The target is a bacterial polymerase nucleotidyl transferase domain-containing protein.

Target sequence: MSIMSDMFKKAVLQKLQEHREALRQVYGVQSLILFGSVARSTANPTSNVDLFVTFAEPATFDQYMNLKFHLEDLLQCSVDLVTKGAVRPHIMPKIEREGVHAA

Starting minibinder: SSRYRYFTLDELRAIAEELRALLDLAGYDIVEIEGALADLFAQKGQGPAEISSDERAAFVRGRFARRDAVFDELERR

Computed backbone of the complex, before any changes:
């Protein structure tokens, strides 16, 4: 783990936390968990940011894509935005254990 | 928005449903397949008429192979 990877993780978390209210109010986000290589501090700046999202209401395509594009613009990197339907049930405890609640 | 310059939503959904069946992605939410296709179209600056079905399938397959690798790593930890 490099100091640059740890700095990247912290920067991602700070951006998400600073925009927490907008994510909730404008994009309908109920929770957002950072996982994968960024959460483990093993990512480089070209890595995808893996985010698990739950919405307050079932999301339409527009809501999902608007959130995805907003996150990519906010973080200036590619975002792999994972919803509940795409997560194998036995993976959820591992996302919760390894992940960092960001919003 | 400009992100929809290359396709209609009905067109995108239809292609995503076809790919979900073709690539056996039944375990993935349709909006995520649509999102991968939208990324492809935006990256190429082209719509479905200009990008072959083989290229669409390869891109989507690669996107979800990457995600499966992330899940597999989580399972190993």
């Amino acid at each position: 783990m490099s100091i640059m990877s740890d700095m990247f993780k912290k920067a991602v978390l700070q951006k998400l936390q600073e925009h927490r209210e907008a994510l909730r109010q404008v994009y309908g986000v109920q929770s957002l968990i950072l996982f994968g290589s960024v959460a483990r501090s093993t990512a480089n700046p070209t890595s995808n940011v893996d985010l698990f999202v739950t919405f307050a209401e079932p999301a339409t395509f527009d809501q999902y894509m608007n959130l995805k594009f907003h996150l990519e613009d906010l973080l200036q990197c590619s975002v792999d935005l994972v919803t509940k339907g795409a997560v194998r049930p036995h993976i959820m405890p591992k996302i919760e254990r390894e992940g960092v609640h960001a919003a | 928005s400009s992100r929809y310059r290359y396709f209609t939503l009905d067109e995108l959904r239809a292609i995503a449903e076809e790919l979900r069946a073709l690539l056996d992605l039944a375990g993935y939410d349709i909006v995520e397949i649509e999102g991968a296709l939208a990324d492809l179209f935006a990256q190429k600056g082209q719509g479905p008429a200009e990008i072959s079905s083989d290229e669409r399938a390869a891109f989507v397959r690669g996107r979800f192979a990457r995600r499966d690798a992330v899940f597999d790593e989580l399972e190993r930890r």

All structures and outcomes here are model predictions, and none has been checked by experiment.

## Variant 1

F71V + L74V shortens two hydrophobic side chains on the binder's third helix. F71 rests against target F35, V87, R88 and I91, and L74 against target F35 and I91.

The variant ranks worse than the starting design. V71 reaches only target I91, V74 shifts to target K94 and I95, and binder D68 loses its salt bridge to target R88. Neither valine covers target F35, so together they probably leave this hydrophobic patch underfilled.

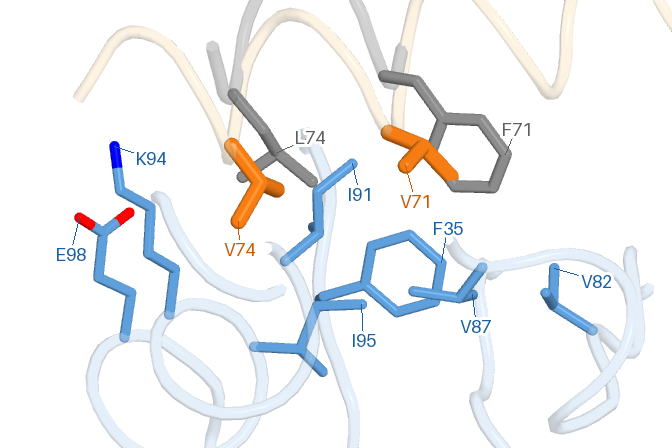
F71V + L74V near target F35, I91 and I95, with old side chains gray, new ones orange and target residues blue. In every panel, a dashed line is a polar contact in that particular model; only those that persist from model to model count as bonds in the text.

## Variant 2

E32K + R66I + R77I replaces three charged residues. E32, in the second helix, lies against target Y64 and hydrogen-bonds to target T83. R66, in the third, contacts target N48 and forms salt bridges with target D50 and D80. The terminal R77 pairs with target E98 and touches target R40 and K94.

Computed binding drops sharply, and the binder has no reliable placement. Isoleucine cannot form salt bridges, and lysine cannot accept hydrogen bonds as glutamate does, so any of the mutations could be responsible.

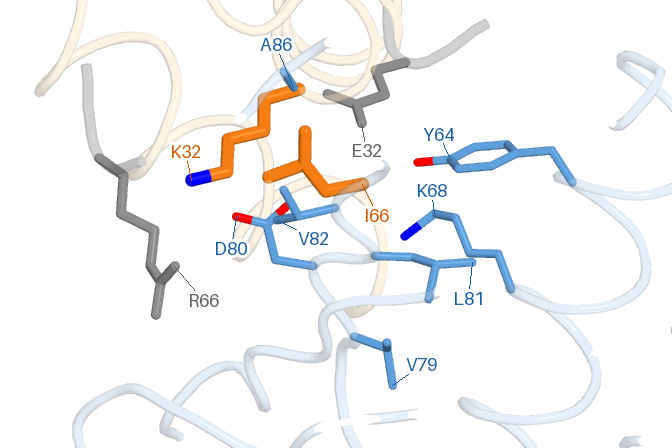
E32K + R66I, overlaid on the earlier design's pose, near target Y64, D80 and V82.

## Variant 3

E34R + R66Q + L74W alters E34, a second-helix residue lying against target F61, along with R66 at the target's aspartates and L74 at target F35 and I91.

This combination ranks far worse, and its binding geometry is uncertain. Glutamine lacks the charge that suits the aspartates, tryptophan may be too bulky, and E34R reverses a charge. Their effects cannot be separated.

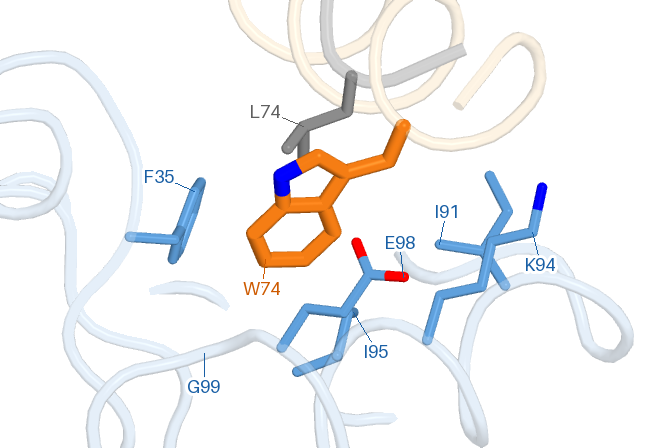
L74W among target F35, I91, K94 and I95.

## Variant 4

E17Q removes a charge from the first helix, where E17 makes no lasting contact with the target.

Computed binding is essentially unchanged, and the starting design remains the parent sequence. Q17 also stays clear of the target, which likely explains why the charge matters so little.

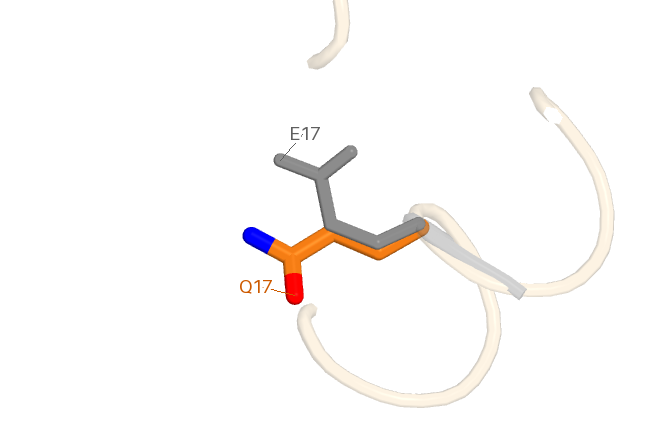
E17Q, with no target residue close enough to show.

## Variant 5

E34K + F71H reverses the charge beside target F61 and puts a smaller, more polar ring where F71 meets target F35, V87, R88 and I91.

The modelled interaction gets weaker. K34 still lies against target F61, but H71 retains only target R88 and I91, and binder D29 loses its hydrogen bond to target T83. Poorer hydrophobic coverage is a plausible cause, though the charge reversal may contribute.

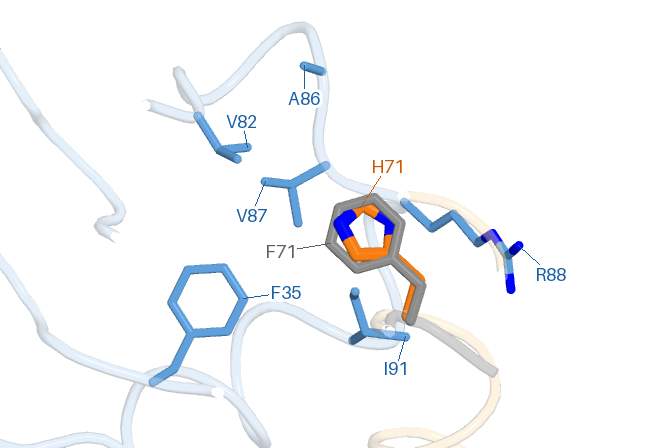
F71H beside target F35, V87, R88 and I91.

## Variant 6

V31F enlarges a second-helix residue that sits against target F61 and Y64.

The variant ranks about level with the parent sequence and is not kept. F31 extends to target A59 and T60 as well, while binder E32 loses a hydrogen bond to target T83. There seems to be room for a ring, but the added packing may be offset by that loss.

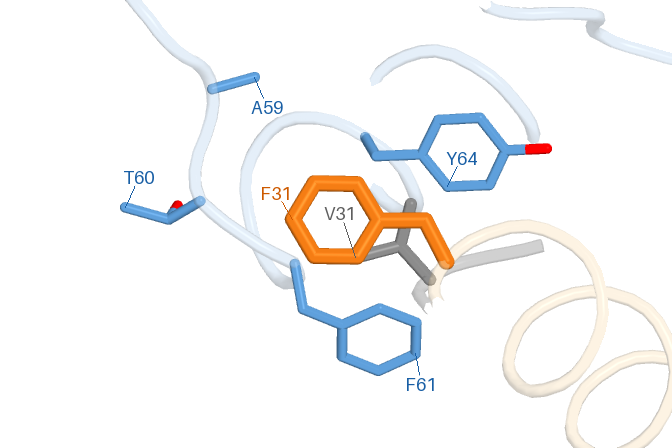
V31F beside target A59, T60, F61 and Y64.

## Variant 7

L9S + E75S introduces serine at both ends of the binder. L9, in the first helix, contacts target F61. E75, in the third, forms a salt bridge with target R88, hydrogen-bonds to target H90 and leans on target I91.

Predicted binding hardly moves, and the parent sequence stays. S9 only grazes target F61, and S75 only grazes target I91 and K94, while binder Y28 picks up target A86. Either the original contacts contribute little here or the new one compensates.

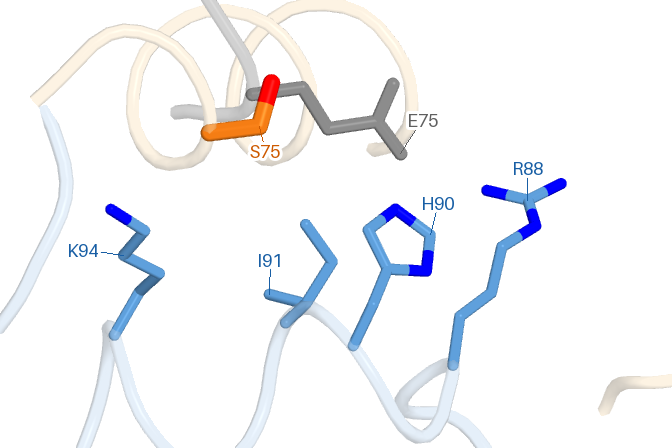
E75S near target R88, H90, I91 and K94.

## Variant 8

L9Y + R66N + L74Q replaces the leucine at target F61, the arginine at target D50 and D80, and the leucine at target F35 and I91.

The variant is predicted to bind much worse, with no dependable docked arrangement. Asparagine is short and neutral, and glutamine brings a polar amide to a hydrophobic surface. Both are plausible liabilities, and an effect of the tyrosine cannot be excluded.

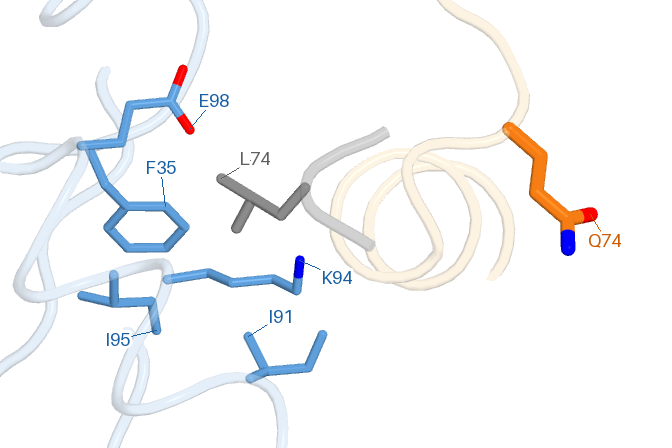
L74Q, overlaid on the earlier design's pose, near target F35, I91 and I95.

## Variant 9

R66T + F71Y shortens the residue that reaches target N48, D50 and D80, and adds a hydroxyl to the ring at target F35, V87, R88 and I91.

The pair is computed to be unfavorable. T66 makes no persistent target contact, and Y71 loses target F35 and V87. The links from binder D29 to target T83 and from binder E73 to target R40 also disappear. Lost charge pairing and poorer ring packing probably both count.

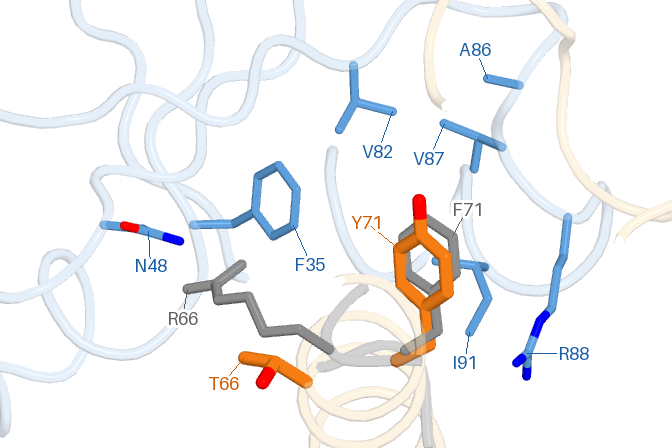
R66T + F71Y near target N48, F35, R88 and I91.

## Variant 10

D29G + D72Y + E75H removes three acidic side chains. D29, in the loop before the second helix, hydrogen-bonds to target T83. D72 and E75 both pair with target R88, and E75 also contacts target H90 and I91.

The modelled interaction gets far weaker, and the binder's position becomes uncertain. Losing E75 was tolerated in variant 7, but removing both acids together may cost more. Glycine could also loosen the loop.

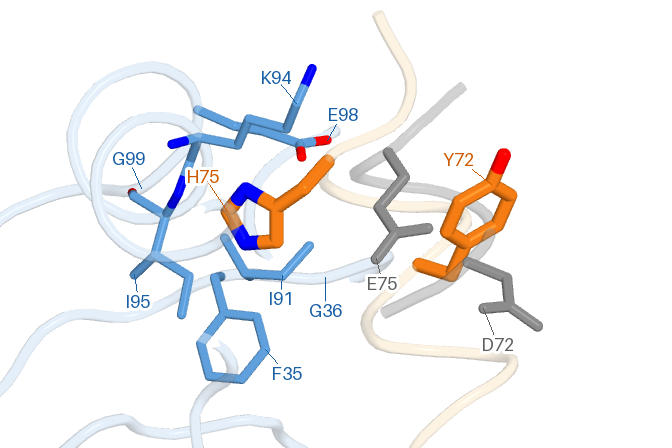
D72Y + E75H, overlaid on the earlier design's pose, near target F35, I91 and K94.

## Variant 11

L9P + D29P + G35A changes L9 at target F61, D29 at target T83, and G35, a second-helix residue that only brushes target F61 and M65.

Computed binding rises greatly, and this variant becomes the parent sequence. P9 keeps contact with target F61, P29 settles against target G85 and A86, and the methyl group of A35 meets target Y64, M65 and K68. Alanine may fill a small gap while stabilizing the helix, and proline may stiffen the loop in a useful shape. No mutation is tested alone, so the gain belongs to the set.

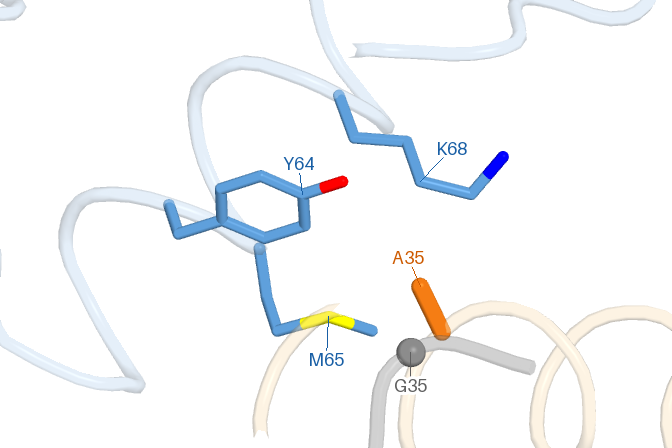
G35A facing target Y64, M65 and K68.

## Variant 12

G27Q adds a side chain in the same loop as P29, where G27 has only marginal contact with target G85 and A86.

The variant ranks better, and Q27 is carried forward. It touches those target residues just as lightly, so the contacts do not explain the gain. Reduced loop flexibility is one possibility.

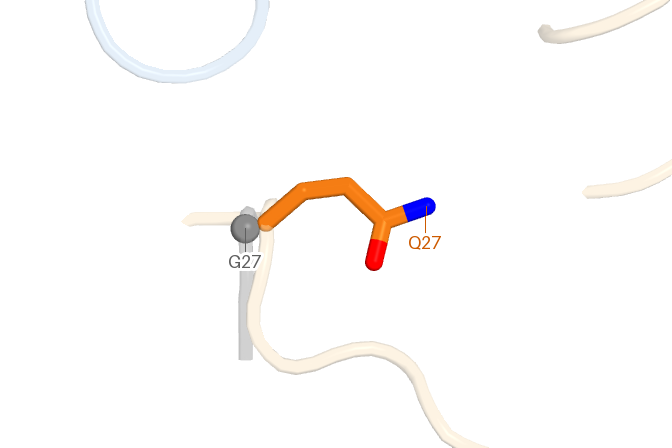
G27Q, with no target residue near enough to be drawn.

## Variant 13

S1E + R66S + E73D changes S1, which skims target F69, and two third-helix residues. R66 now contacts target N48 and pairs with target D50, while E73 just reaches target R40.

Predicted binding goes down. E1 and S66 have no stable target contacts, although D73 forms a salt bridge with target R40. Every variant lacking R66 has ranked lower, which suggests that its reach and positive charge matter, though it is never mutated alone.

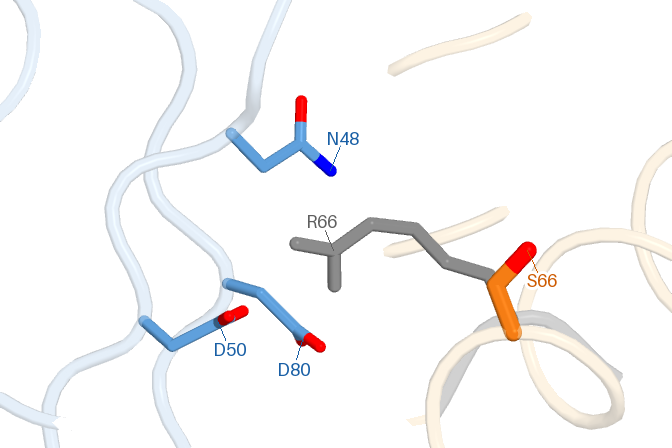
R66S near target N48, D50 and D80.

## Variant 14

E34Q + F71L neutralizes the residue beside target F61 and replaces the ring that, in this parent sequence, contacts target F35 and I91.

The result ranks worse. Q34 still touches target F61, L71 keeps target F35 but loses target I91, and binder L74 gains target E98. The cost could come from the lost charge, the smaller side chain or both.

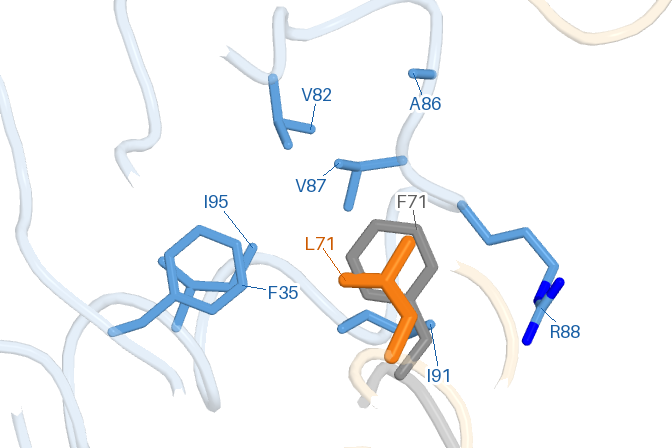
F71L, made alongside E34Q, near target F35, V87 and I91.

## Variant 15

F7I + F71L pairs the same replacement at target F35 and I91 with a mutation of F7, a loop residue without regular target contact.

The modelled interaction gets stronger, and both mutations enter the parent sequence. I7 stays off the target, and L71 again contacts only target F35. Binder V31 gains target M65 and binder R77 a backbone hydrogen bond to target K94, while binder L12 and Y28 lose their contacts with target F61 and A86, respectively.

Leucine at 71 is therefore compatible with better predicted binding. The contrast with variant 14 suggests that E34Q hurts, that F7I helps by subtly reseating the binder, or both.

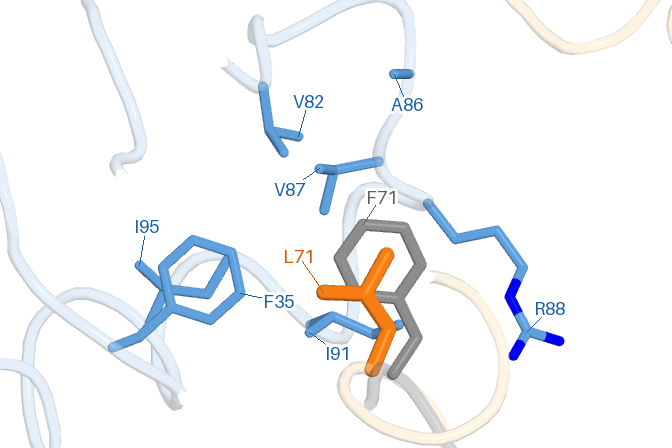
F71L, made alongside F7I, near target F35, V87 and I91.

## Variant 16

L71M + E75I changes L71 at target F35, and E75, which pairs with target R88, touches target I91 and makes a backbone hydrogen bond to target K94.

The variant is predicted to bind far worse. M71 spreads across target F35, I91 and I95, but I75 retains only target I91. The lost polar links may matter, yet E75S was tolerated in an earlier background. Isoleucine's branched shape or methionine's flexibility could also be involved. Wider hydrophobic contact does not ensure a better ranking.

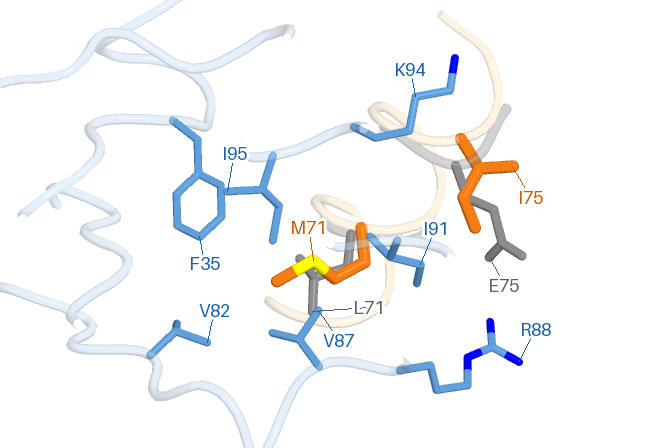
L71M + E75I near target F35, R88, I91 and K94.

## Variant 17

E32Y puts a ring in place of the glutamate that lies against target Y64 and T83 and hydrogen-bonds to T83, including its backbone.

Computed binding falls. Y32 preserves the hydrogen bonding and the contact with target Y64, and touches target A86, while binder R66 regains its salt bridge to target D80. These contacts do not account for the decline, but glutamate's charge or flexibility may suit the site better.

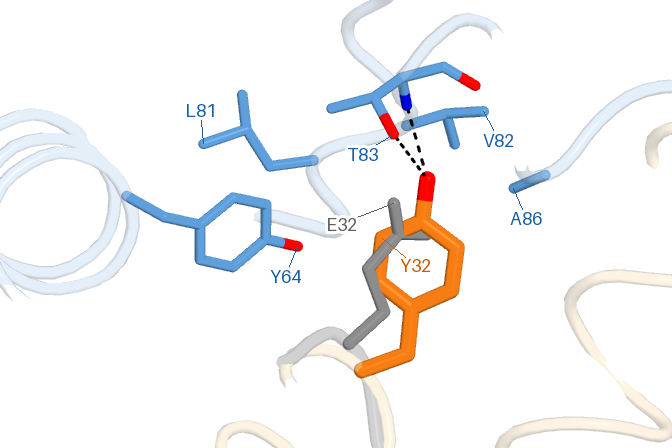
E32Y beside target Y64, T83 and A86.

## The final design

Variant 15 is the best overall, carrying F7I + L9P + G27Q + D29P + G35A + F71L. It ranks far above the start, and its interface is predicted with confidence.

Final sequence: SSRYRYITPDELRAIAEELRALLDLAQYPIVEIEAALADLFAQKGQGPAEISSDERAAFVRGRFARRDAVLDELERR

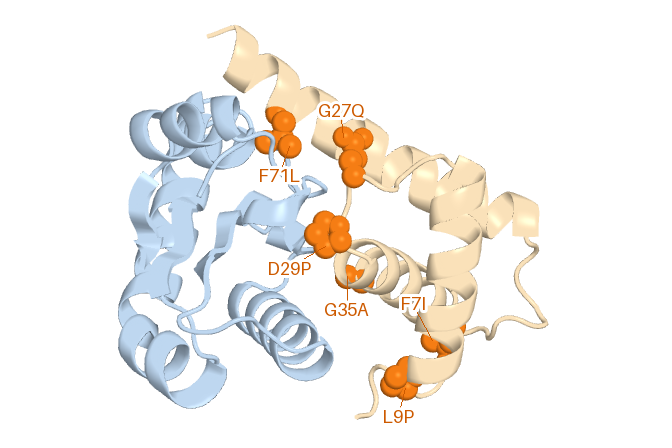
The final complex, with the target pale blue, the binder pale orange and side chains that differ from the start as orange spheres.

## What this target wants

Around target F61, Y64 and M65, the predictions favor close nonpolar packing, supplied by binder Y4, P9, V31 and A35. A larger ring at 31 brings no net gain. Next to this patch, they favor proline at 29 against target G85 and A86, glutamine over glycine at 27, and glutamate over tyrosine at 32, hydrogen-bonding to target T83. Keeping E34 is prudent, although the evidence comes only from combined mutations.

Around target F35, the predictions favor hydrophobic residues on the third helix, with V70 and either leucine or phenylalanine at 71. Variants that shrink 71 to valine, make its ring more polar or replace L74 all rank lower, always with other mutations present.

Complementary charges surround these patches. Binder R66 pairs with target D50, and binder R67 with target D80. Binder R3 meets target E72 and D73, and binder R77 meets target E98. The binder's acidic D39, E73 and E75 pair with target K68, R40 and R88, respectively. Several of these pairs are never varied, so their individual worth is unknown. The predictions argue most consistently against replacing R66 with a neutral side chain, and against removing several charge pairs at once.